The antibody Fv in this exercise covers a loop-rich surface of a putative MutT family protein from an unclassified Streptomyces, where exposed proline, leucine and methionine side chains lie among several arginines. Every structure and every statement about binding here is computed, not measured.

Target: MTGEESRYTLPVHVHVLVRSGDRVLLLRRSDQLPGGGRWQLPGGHLEEGESVPAAAARELAEETGLFVQEADLRFVHATHYRTSMGAGRLALFFLAGHCTGSVRNLEPDRCRETGFFAMDDLPSGLLPDTARALAAGGDAFSTAGWDPAPDPAPR

Starting design: VH: EVQLLESGGGLEQPGGSLRLSCVVSGFKLNRYYNNWVRQAPGKGLEWVAIIDDFDGEKYHADSVKGRFTISRDDSKNTLFLQMNNLRAEDTAVYYCTTSYDDPDYITIGFWGQGTLVTVSS VL: DIVMTQSPLSLPVSPGEPASISCRSTQSLLFNGGNILDWYLQKPGQSPQLLIYLASFRASGVPDRFSGSGSGTYFTLKISRVEAEDFGVYYCVQGAKVPITFGQGTKLEIK

The predicted pose of the binder on its target:
């Protein structure tokens, strides 16, 4: 092995809150995917070569056809979480300001339906990270799954 | 439309080796956690190994650690289980599965139809 | 490791009658705000199929006669009226910690 020692890396996920009054946009995962029928915020992975706000705007457009300018995205929350396998991940949440377009389901092989839901009448099958983000008060940062160690198996 | 098809099972002697394959269609395997789960004849289900959806980090059950290796070929959308130094207690139907870990938990969602491994002296 | 214990291991029932299966874990299955406990049905000659996830949510296509409840270390699967297609072996499984562990199975069989 002749390369330099690599640094620890982790996935970054971006998520977008789109509101209409007191309602929030949610996407229902396709039945043909693991976890099918559950509801989540629009979002996805940060990819190489793009900024975090660019990724948030891109994912929103790809999934729904809504366009938001990066300047109209407001950071609202971050979660540094650990999976049950012990892998660390970073989820970043943005509130979309002014959007143009109408909501569509642009990835029907991955998304079964879309909907706006009142915050006091959210659907029952929310993915846990979505539920946590929607329940976060004014806190900018949270952690999940880091204590207690060492519950995950090695490696 | 979604399919997980296992192959490579068969009869082997103790100390021998087998390689199981699972060809997946209908979704990209590397976007989800992938598992092997086995079921000995007349017995319950036992998790064998998992490979993650990011760097291919691998975890194996203690009963198979050092003998079995899970792996994935993303270009062929195929999951593998290399089984070395087989023992009679490895006799089971082996299921290829996927699981969803978004973001905080693992739920096994899709299952193949299974491939039988028999280890007998 | 988290040990999962199901009760009963065999449950004879007549079609049309209710059924109830319990599952107990040696550790809390609450992980990051969710109860990470799933229920599966394995019919004879078939692969397991998901019925209930996160303790209480029905998987897509699962009839509403199936319901899950519980929290922490004790969980219950109920069938309000057993149908002919419901016979088979039911498993609970935890995904809160690696290694993933299954209950022993409960065989639901015709009385």
């Amino acid at each position: 092995m002749t390369g330099e020692e690599s640094r620890y890396t982790l996935p970054v996920h971006v998520h977008v809150l789109v509101r209409s009054g007191d309602r929030v946009l949610l996407l229902r995962r396709s039945d043909q995917l693991p976890g099918g029928g559950r509801w989540q915020l629009p979002g996805g992975h940060l990819e190489e070569g793009e900024s975090v706000p660019a990724a948030a705007a891109r994912e929103l457009a790809e999934e729904t056809g809504l366009f938001v300018q990066e300047a109209d995205l407001r950071f609202v929350h971050a979660t540094h979480y650990r999976t049950s396998m012990g892998a660390g991940r970073l989820a970043l949440f943005f509130l979309a300001g002014h959007c143009t377009g109408s909501v569509r389901n642009l990835e029907p092989d991955r998304c079964r339906e879309t909907g706006f839901f009142a915050m006091d009448d959210l659907p029952s099958g929310l993915l846990p990270d979505t539920a946590r983000a929607l329940a976060a008060g004014g806190d900018a940062f949270s952690t999940a799954g880091w204590d207690p160690a060492p519950d995950p198996a090695p490696r | 439309e979604v399919q997980l098809l296992e192959s490579g099972g068969g009869l082997e002697q103790p100390g021998g080796s087998l390689r199981l394959s699972c060809v997946v269609s209908g979704f990209k395997l590397n976007r989800y956690y992938n598992n092997w789960v086995r079921q000995a004849p007349g017995k319950g289900l036992e998790w064998v190994a998992i490979i993650d959806d990011f760097d291919g980090e691998k975890y194996h059950a203690d009963s198979v650690k050092g003998r079995f290796t899970i792996s994935r070929d993303d270009s062929k959308n195929t999951l593998f289980l290399q089984m070395n130094n087989l023992r009679a207690e490895d006799t089971a139907v082996y299921y290829c599965t996927t699981s969803y870990d978004d973001p905080d938990y693992i739920t096994i969602g899709f299952w193949g139809q299974g491939t039988l491994v028999t280890v007998s002296s | 490791d988290i040990v999962m214990t199901q009760s009963p291991l065999s449950l004879p029932v007549s079609p049309g009658e209710p059924a109830s299966i319990s599952c107990r874990s040696t550790q809390s299955l609450l992980f990051n705000g969710g109860n990470i406990l799933d229920w599966y049905l394995q019919k004879p000659g078939q692969s397991p199929q998901l019925l209930i996830y996160l303790a209480s949510f029905r998987a897509s296509g699962v009839p509403d006669r199936f319901s899950g409840s519980g929290s922490g270390t004790y969980f219950t699967l109920k069938i309000s009226r057993v149908e002919a297609e419901d016979f088979g072996v039911y498993y609970c499984v935890q995904g809160a910690k690696v290694p993933i562990t299954f209950g022993q199975g409960t065989k639901l069989e015709i009385k």

Numbering runs sequentially along each chain, without an antibody numbering scheme. Each mutant is built on the working design, the best so far, and compared with it.

## Mutant 1: the middle of CDR-H3

Predicted affinity after heavy-chain D104A stands above that of the starting design. Asp104 forms a salt bridge with target Arg132, whereas alanine only grazes target Arg82, Thr83 and Ser84. Elsewhere, heavy-chain Phe27 and Thr98 meet target Pro34, and Asp52 meets target Met85, although a few other contacts lapse. A salt bridge must repay the cost of stripping water from its charges, and this one may not. The mutant becomes the working design.

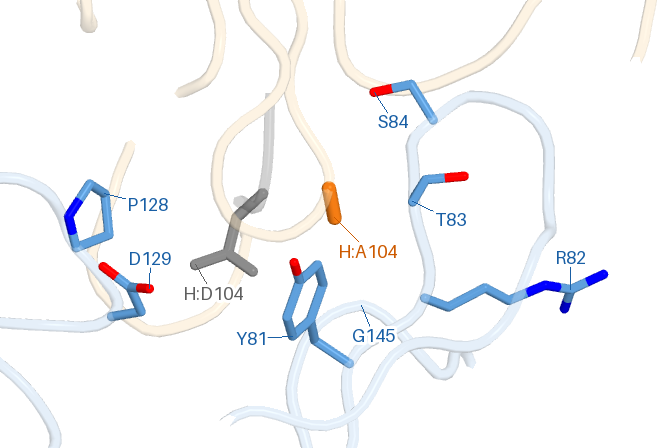
Heavy-chain D104A near target Arg82, Thr83 and Ser84, with the old side chain gray, the new one orange and target residues blue. These views use one predicted model apiece and draw its polar contacts as dashes; some don't hold up in repeat predictions, and the text doesn't count them.

## Mutant 2: positions 105 and 109

Taken as a pair, heavy-chain Y105F/G109D appears to favor binding in the prediction. Without the hydroxyl, position 105 keeps its contact with target Pro128 but lets go of target Arg38. Asp109, replacing a glycine with no stable contact, forms a salt bridge with that arginine, rests against target Pro34 and hydrogen-bonds to the target Gly35 backbone. A carboxylate plausibly suits Arg38 well, but the changes arrive together and share the credit. Both carry forward.

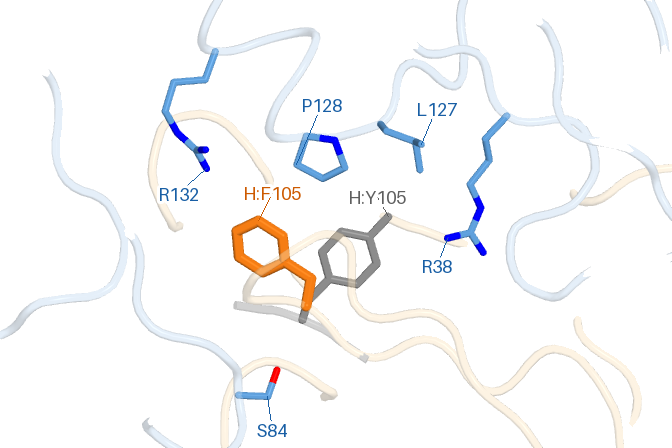
Heavy-chain Y105F with target Arg38, Leu127 and Pro128.

## Mutant 3: the two CDR3 loops

Assuming the binder acquires heavy-chain P103L and light-chain K97Q, the complex is expected to be about as stable as before. Leu103 keeps the proline's contacts with target Tyr81 and Asp129 and adds Pro128. Gln97 gives up the lysine's salt bridge with target Asp147 and merely brushes target Ser84. The effects may cancel, or both may be small. The working design stays.

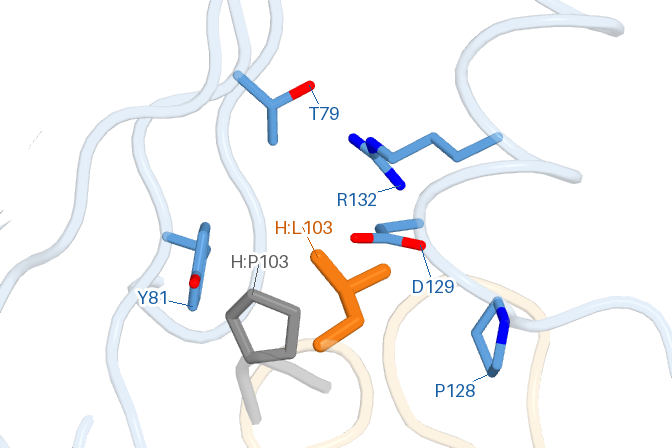
Heavy-chain P103L with target Tyr81, Pro128 and Asp129.

## Mutant 4: positions 102 and 110

Here's the takeaway for heavy-chain D102I/F110H: predicted binding deteriorates sharply. Isoleucine removes the like-charge pairing of Asp102 with target Asp129, but also loses the contact with target Leu127. His110 keeps the phenylalanine's neighbors, target Gln32, Leu33 and Pro34, and adds a hydrogen bond to the Gln32 backbone. Isoleucine may fit poorly beside a carboxylate, or histidine may be too polar for the leucine and proline. Neither change is kept.

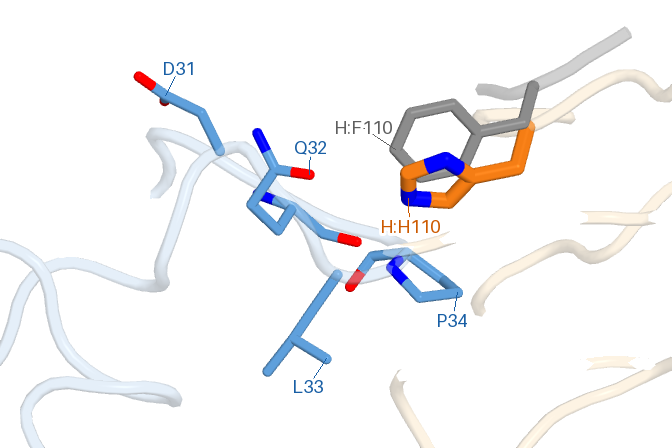
Heavy-chain F110H against target Gln32, Leu33 and Pro34.

## Mutant 5: a glycine in CDR-L3

Modelled affinity after light-chain G95N stands below that of the working design. Gly95 by now only skims target Ser84, while Asn95 hydrogen-bonds to it through its own backbone. Heavy-chain Tyr32 gains a hydrogen bond to target Arg29, and the light-chain Lys97 salt bridge disappears. These contacts do not clearly explain the decline, and the mutant is set aside.

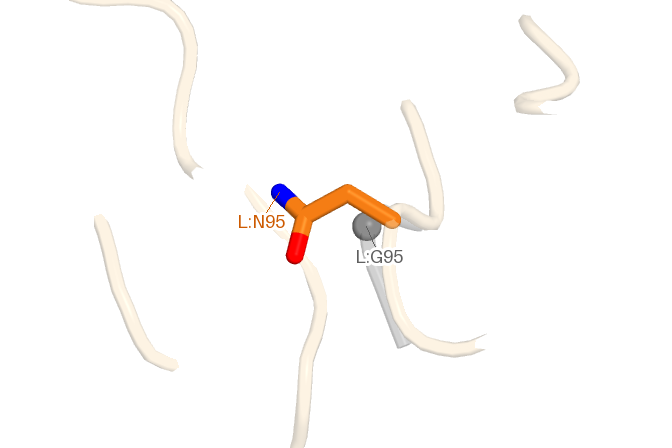
Light-chain G95N, with no target residue close enough to be drawn.

## Mutant 6: the start of CDR-H1

Taken on its own, heavy-chain F27R appears to disfavor predicted binding strongly. Phe27 lies against target Pro34, but the mutant cannot be placed reliably on the target, so its contacts are unknown. Arginine may be a poor partner for this nonpolar spot on an already arginine-rich surface, or the loop may need the ring to hold its shape. Phe27 stays.

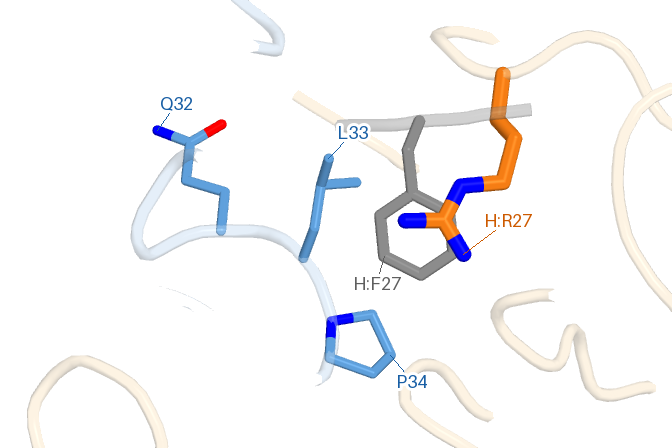
Heavy-chain F27R near target Gln32, Leu33 and Pro34.

## Mutant 7: position 60 in CDR-L2

Assuming the binder acquires light-chain S60N, the modelled complex will be about as stable as before. Serine hydrogen-bonds to target Asp31 and Arg112, and asparagine keeps only the bond to Asp31. A backbone hydrogen bond also appears between heavy-chain Ala104 and target Ser84. Either small polar side chain seems adequate here, and the working design is unchanged.

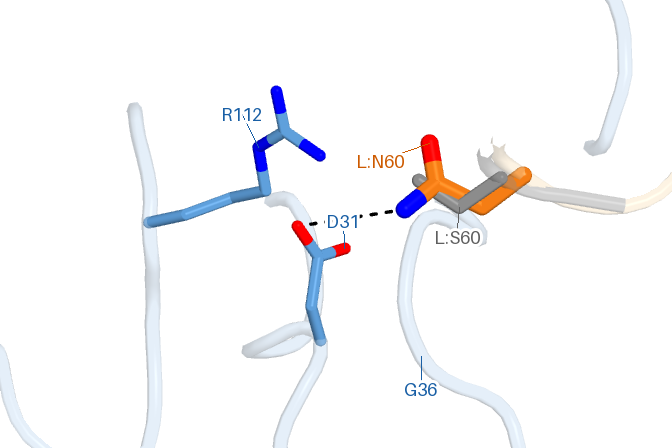
Light-chain S60N with target Asp31 and Arg112.

## Mutant 8: CDR-H3, CDR-L2 and CDR-L3

Here's the takeaway for heavy-chain D102S/P103L with light-chain F57D/G95N: computed binding improves. Ser102 keeps the contact with target Leu127 and replaces the repulsion from target Asp129 with hydrogen bonds to its side chain and backbone. Leu103 extends the proline's footprint on target Tyr81 and Asp129 to Pro128 and Arg132. Nearby, heavy-chain Asp101 gains a hydrogen bond to target Tyr81, and Phe105 reaches target Arg38.

In the light chain, Asp57 largely gives up the phenylalanine's contact with target Ser124 and Gly125, Asn95 again bonds to target Ser84, and the Lys97 salt bridge is lost. Serine is a chemically attractive explanation, since it answers the carboxylate with a donor, but it is never tested alone. Notice that G95N, unfavorable by itself, can be part of a favorable set. All four changes enter the working design.

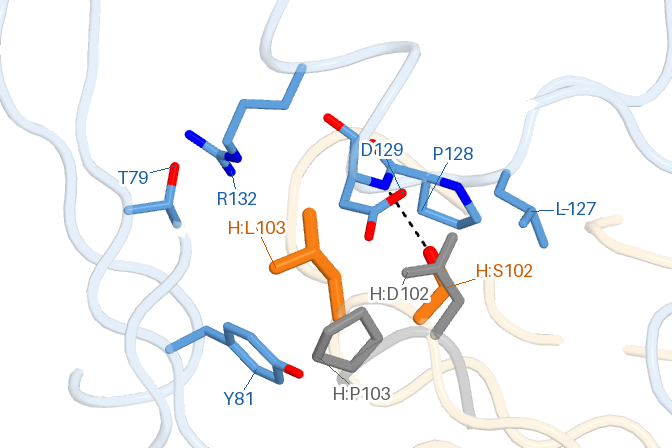
Heavy-chain D102S/P103L with target Tyr81, Leu127, Pro128, Asp129 and Arg132.

## Mutant 9: heavy-chain loops and light-chain framework

Predicted affinity after heavy-chain I50L/E57P/I106L with light-chain Y53N stands far below that of the working design. Leu50 still meets target Met85, Pro57 loses the glutamate's contact with it, and position 106 shifts from target Ser84 to Met85. Asn53 hydrogen-bonds to target Arg38 but no longer covers Arg38 and Gly125 as the tyrosine does. Heavy-chain Tyr33 and Asp101 also lose their hydrogen bonds to target Arg89 and Tyr81, respectively. No single change can be blamed, and none is kept.

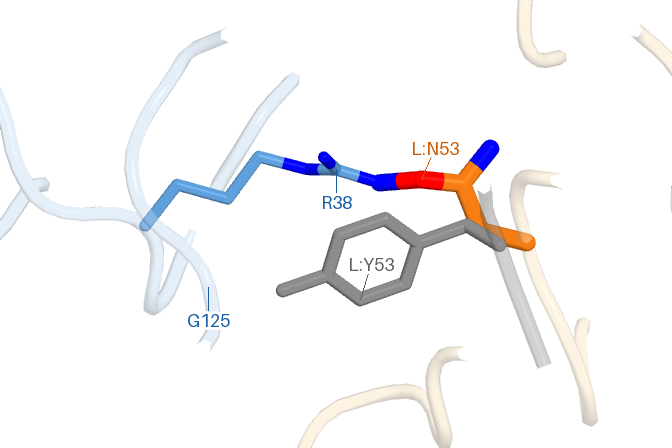
Light-chain Y53N with target Arg38 and Gly125.

## Mutant 10: positions 32 and 109

Taken together, heavy-chain Y32K/D109P appears to disfavor binding heavily in the model. Both original residues touch target Pro34, and Asp109 also holds target Gly35 and Arg38. The mutant has no dependable placement, so we reason from chemistry alone: lysine swaps a ring for a positive charge, while proline removes a carboxylate and constrains the backbone. The pair is discarded.

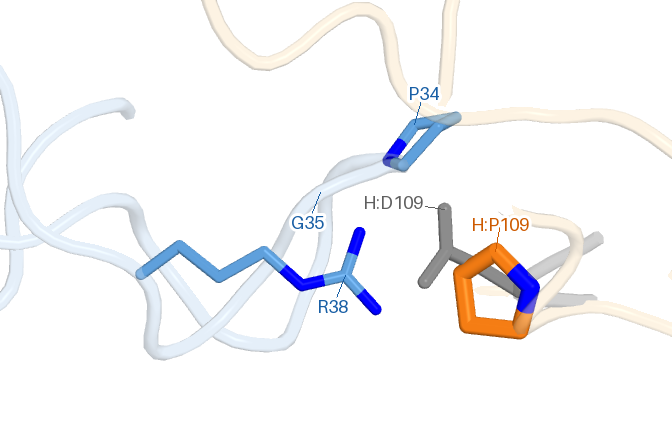
Heavy-chain D109P, laid onto the working design's pose, with target Pro34, Gly35 and Arg38.

## Mutant 11: framework position 53

Assuming the binder acquires light-chain Y53S, the complex is predicted to be much less stable. Serine, like asparagine earlier, trades the ring's contact with target Arg38 and Gly125 for a hydrogen bond to Arg38. Light-chain Asp57 gains a salt bridge to that arginine, but heavy-chain Phe105 loses touch with it, and the bridge from heavy-chain Asp101 to target Arg89 breaks. Both replacements suggest that the broad aromatic face matters more than an added polar bond. Tyr53 stays.

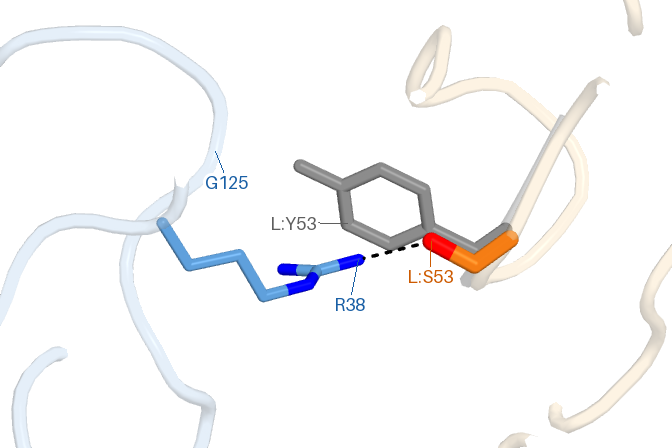
Light-chain Y53S with target Arg38 and Gly125.

## Mutant 12: the base of CDR-H3

Here's the takeaway for heavy-chain S99Q: expected binding deteriorates greatly. Serine has only glancing contact with target Pro34, and glutamine adds an equally faint one with target Ser84. However, heavy-chain Asp101 loses its bonds to target Tyr81 and Arg89 and lies against Thr83 instead. The larger side chain probably reshapes the loop, showing how a residue with little direct contact can still matter. Ser99 stays.

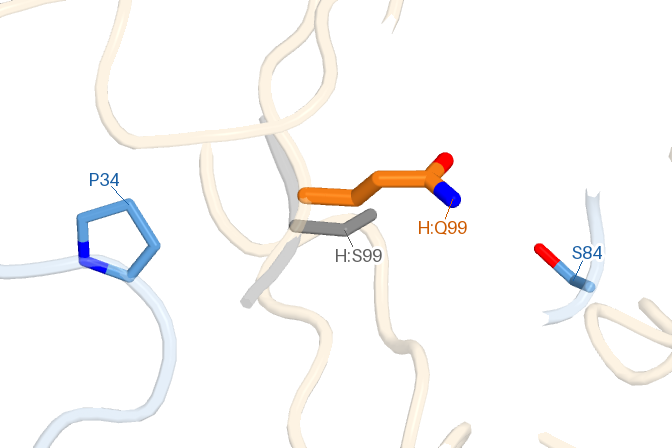
Heavy-chain S99Q near target Pro34 and Ser84.

## Mutant 13: four loops

Computed affinity after heavy-chain Y32N/S99H with light-chain S28Q/D57N stands far below that of the working design. Direct contacts hardly move: Asn32 still meets target Pro34, His99 only grazes it, position 28 stays clear of the target, and position 57 still skims target Ser124 and Gly125. Yet heavy-chain Glu57, Tyr100 and Asp101 lose hold of target Met85, Gly35 and Tyr81, respectively. This fits crowding at position 99, though the other changes may contribute. None carries forward.

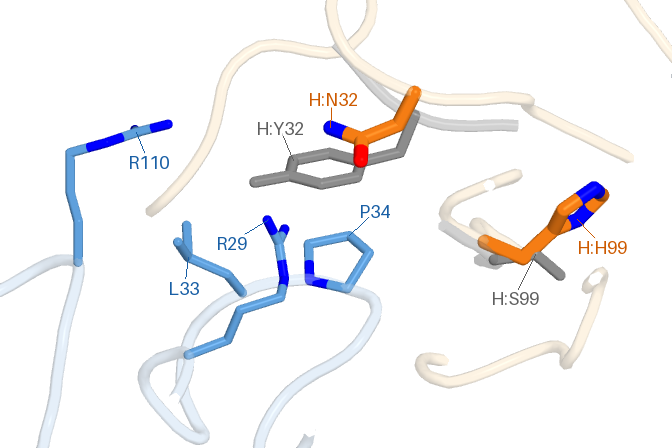
Heavy-chain Y32N/S99H near target Arg29, Leu33 and Pro34.

## Mutant 14: two positions in CDR-H2

Taken as a pair, heavy-chain D52N/F54Y appears to be binding-neutral in the prediction. Asn52 loosens the aspartate's contact with target Met85. Tyr54 keeps the ring against target Leu10 and Pro11, and its contact with Thr9 becomes a hydrogen bond. Either aromatic residue seems able to cover this patch. The working design stays.

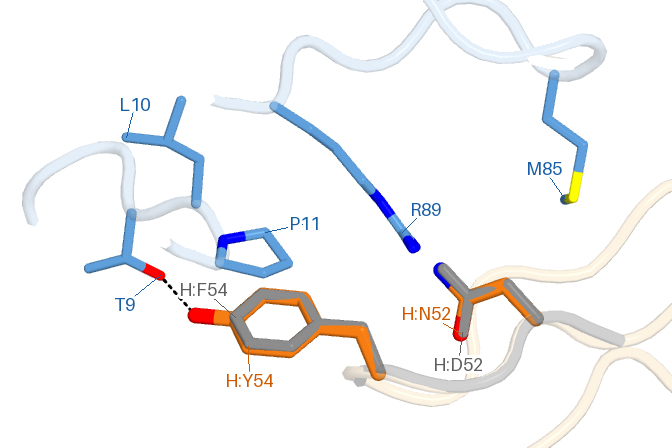
Heavy-chain D52N/F54Y with target Thr9, Leu10, Pro11, Met85 and Arg89.

## Mutant 15: CDR-H1, CDR-H2 and CDR-L2

Assuming the binder acquires heavy-chain Y33E/D53N/F54Y and light-chain L54A, the modelled complex will be far less stable. Glu33 turns the tyrosine's hydrogen bond with target Arg89 into a salt bridge but abandons target Met85. Asn53 reduces the aspartate's bridge with Arg89 to a hydrogen bond. Heavy-chain Tyr54 hydrogen-bonds to target Thr9 and the Leu10 backbone, while light-chain Ala54 no longer reaches target Pro128. The Asp101 bond to target Tyr81 also goes. Since F54Y was tolerated in the previous pair, suspicion falls on the other changes, perhaps through lost nonpolar contact. All are dropped.

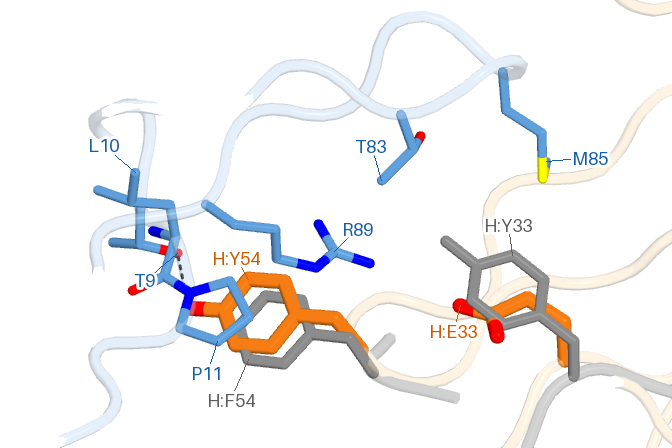
Heavy-chain Y33E/F54Y with target Thr9, Leu10, Pro11, Met85 and Arg89.

## Mutant 16: positions 104 and 105

Here's the takeaway for heavy-chain A104G/F105Y: predicted binding holds about steady. Ala104 by now rests on target Thr83 and hydrogen-bonds through its backbone to target Ser84, whereas glycine only brushes that stretch. Tyr105 keeps target Pro128 but loses Arg38, without recovering its original hydrogen bond. A small residue followed by an aromatic one seems sufficient, and the working design stays.

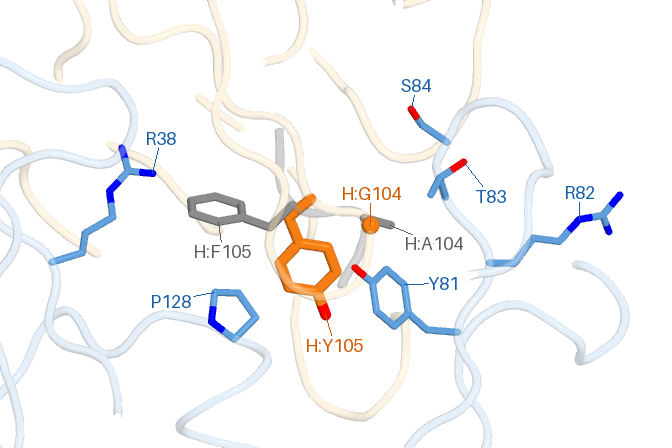
Heavy-chain A104G/F105Y with target Arg38, Thr83, Ser84 and Pro128.

## What the target wants

The overall best is mutant 8, carrying heavy-chain D102S/P103L/D104A/Y105F/G109D and light-chain F57D/G95N. It is predicted to bind far better than the starting design, and its interface is modelled with confidence.

Final design: VH: EVQLLESGGGLEQPGGSLRLSCVVSGFKLNRYYNNWVRQAPGKGLEWVAIIDDFDGEKYHADSVKGRFTISRDDSKNTLFLQMNNLRAEDTAVYYCTTSYDSLAFITIDFWGQGTLVTVSS VL: DIVMTQSPLSLPVSPGEPASISCRSTQSLLFNGGNILDWYLQKPGQSPQLLIYLASDRASGVPDRFSGSGSGTYFTLKISRVEAEDFGVYYCVQNAKVPITFGQGTKLEIK

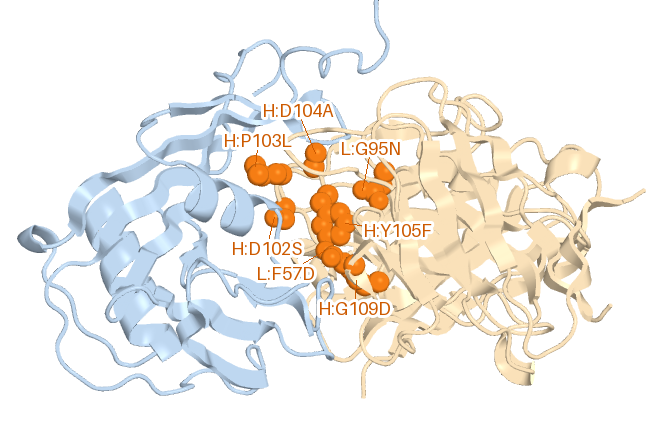
The final complex, with the target pale blue, the binder pale orange and side chains that differ from the start as orange spheres.

The predictions favor aromatic cover on the target's exposed nonpolar patches. Heavy-chain Phe27, Tyr32, Tyr100 and Phe110 surround target Pro34, Tyr33 covers Met85, and phenylalanine or tyrosine at 54 covers Leu10 and Pro11. Light-chain Tyr53 lies across target Arg38 and Gly125, and light-chain Leu54 meets Pro128.

The favored heavy-chain carboxylates are Asp109 facing target Arg38, and Asp53 and Asp101 facing Arg89, with Asp101 also bonding to Tyr81. The rest of CDR-H3 does best with a small residue at 99, serine at 102 beside target Asp129, leucine at 103, alanine or glycine at 104 and a ring at 105 against target Pro128, although several of these preferences come only from combined changes.

The predictions argue against arginine at heavy-chain 27, bulk at 99, aspartate at 104 and small polar replacements for light-chain Tyr53. On this surface, an extra hydrogen bond or salt bridge is not expected to make up for a well-placed ring.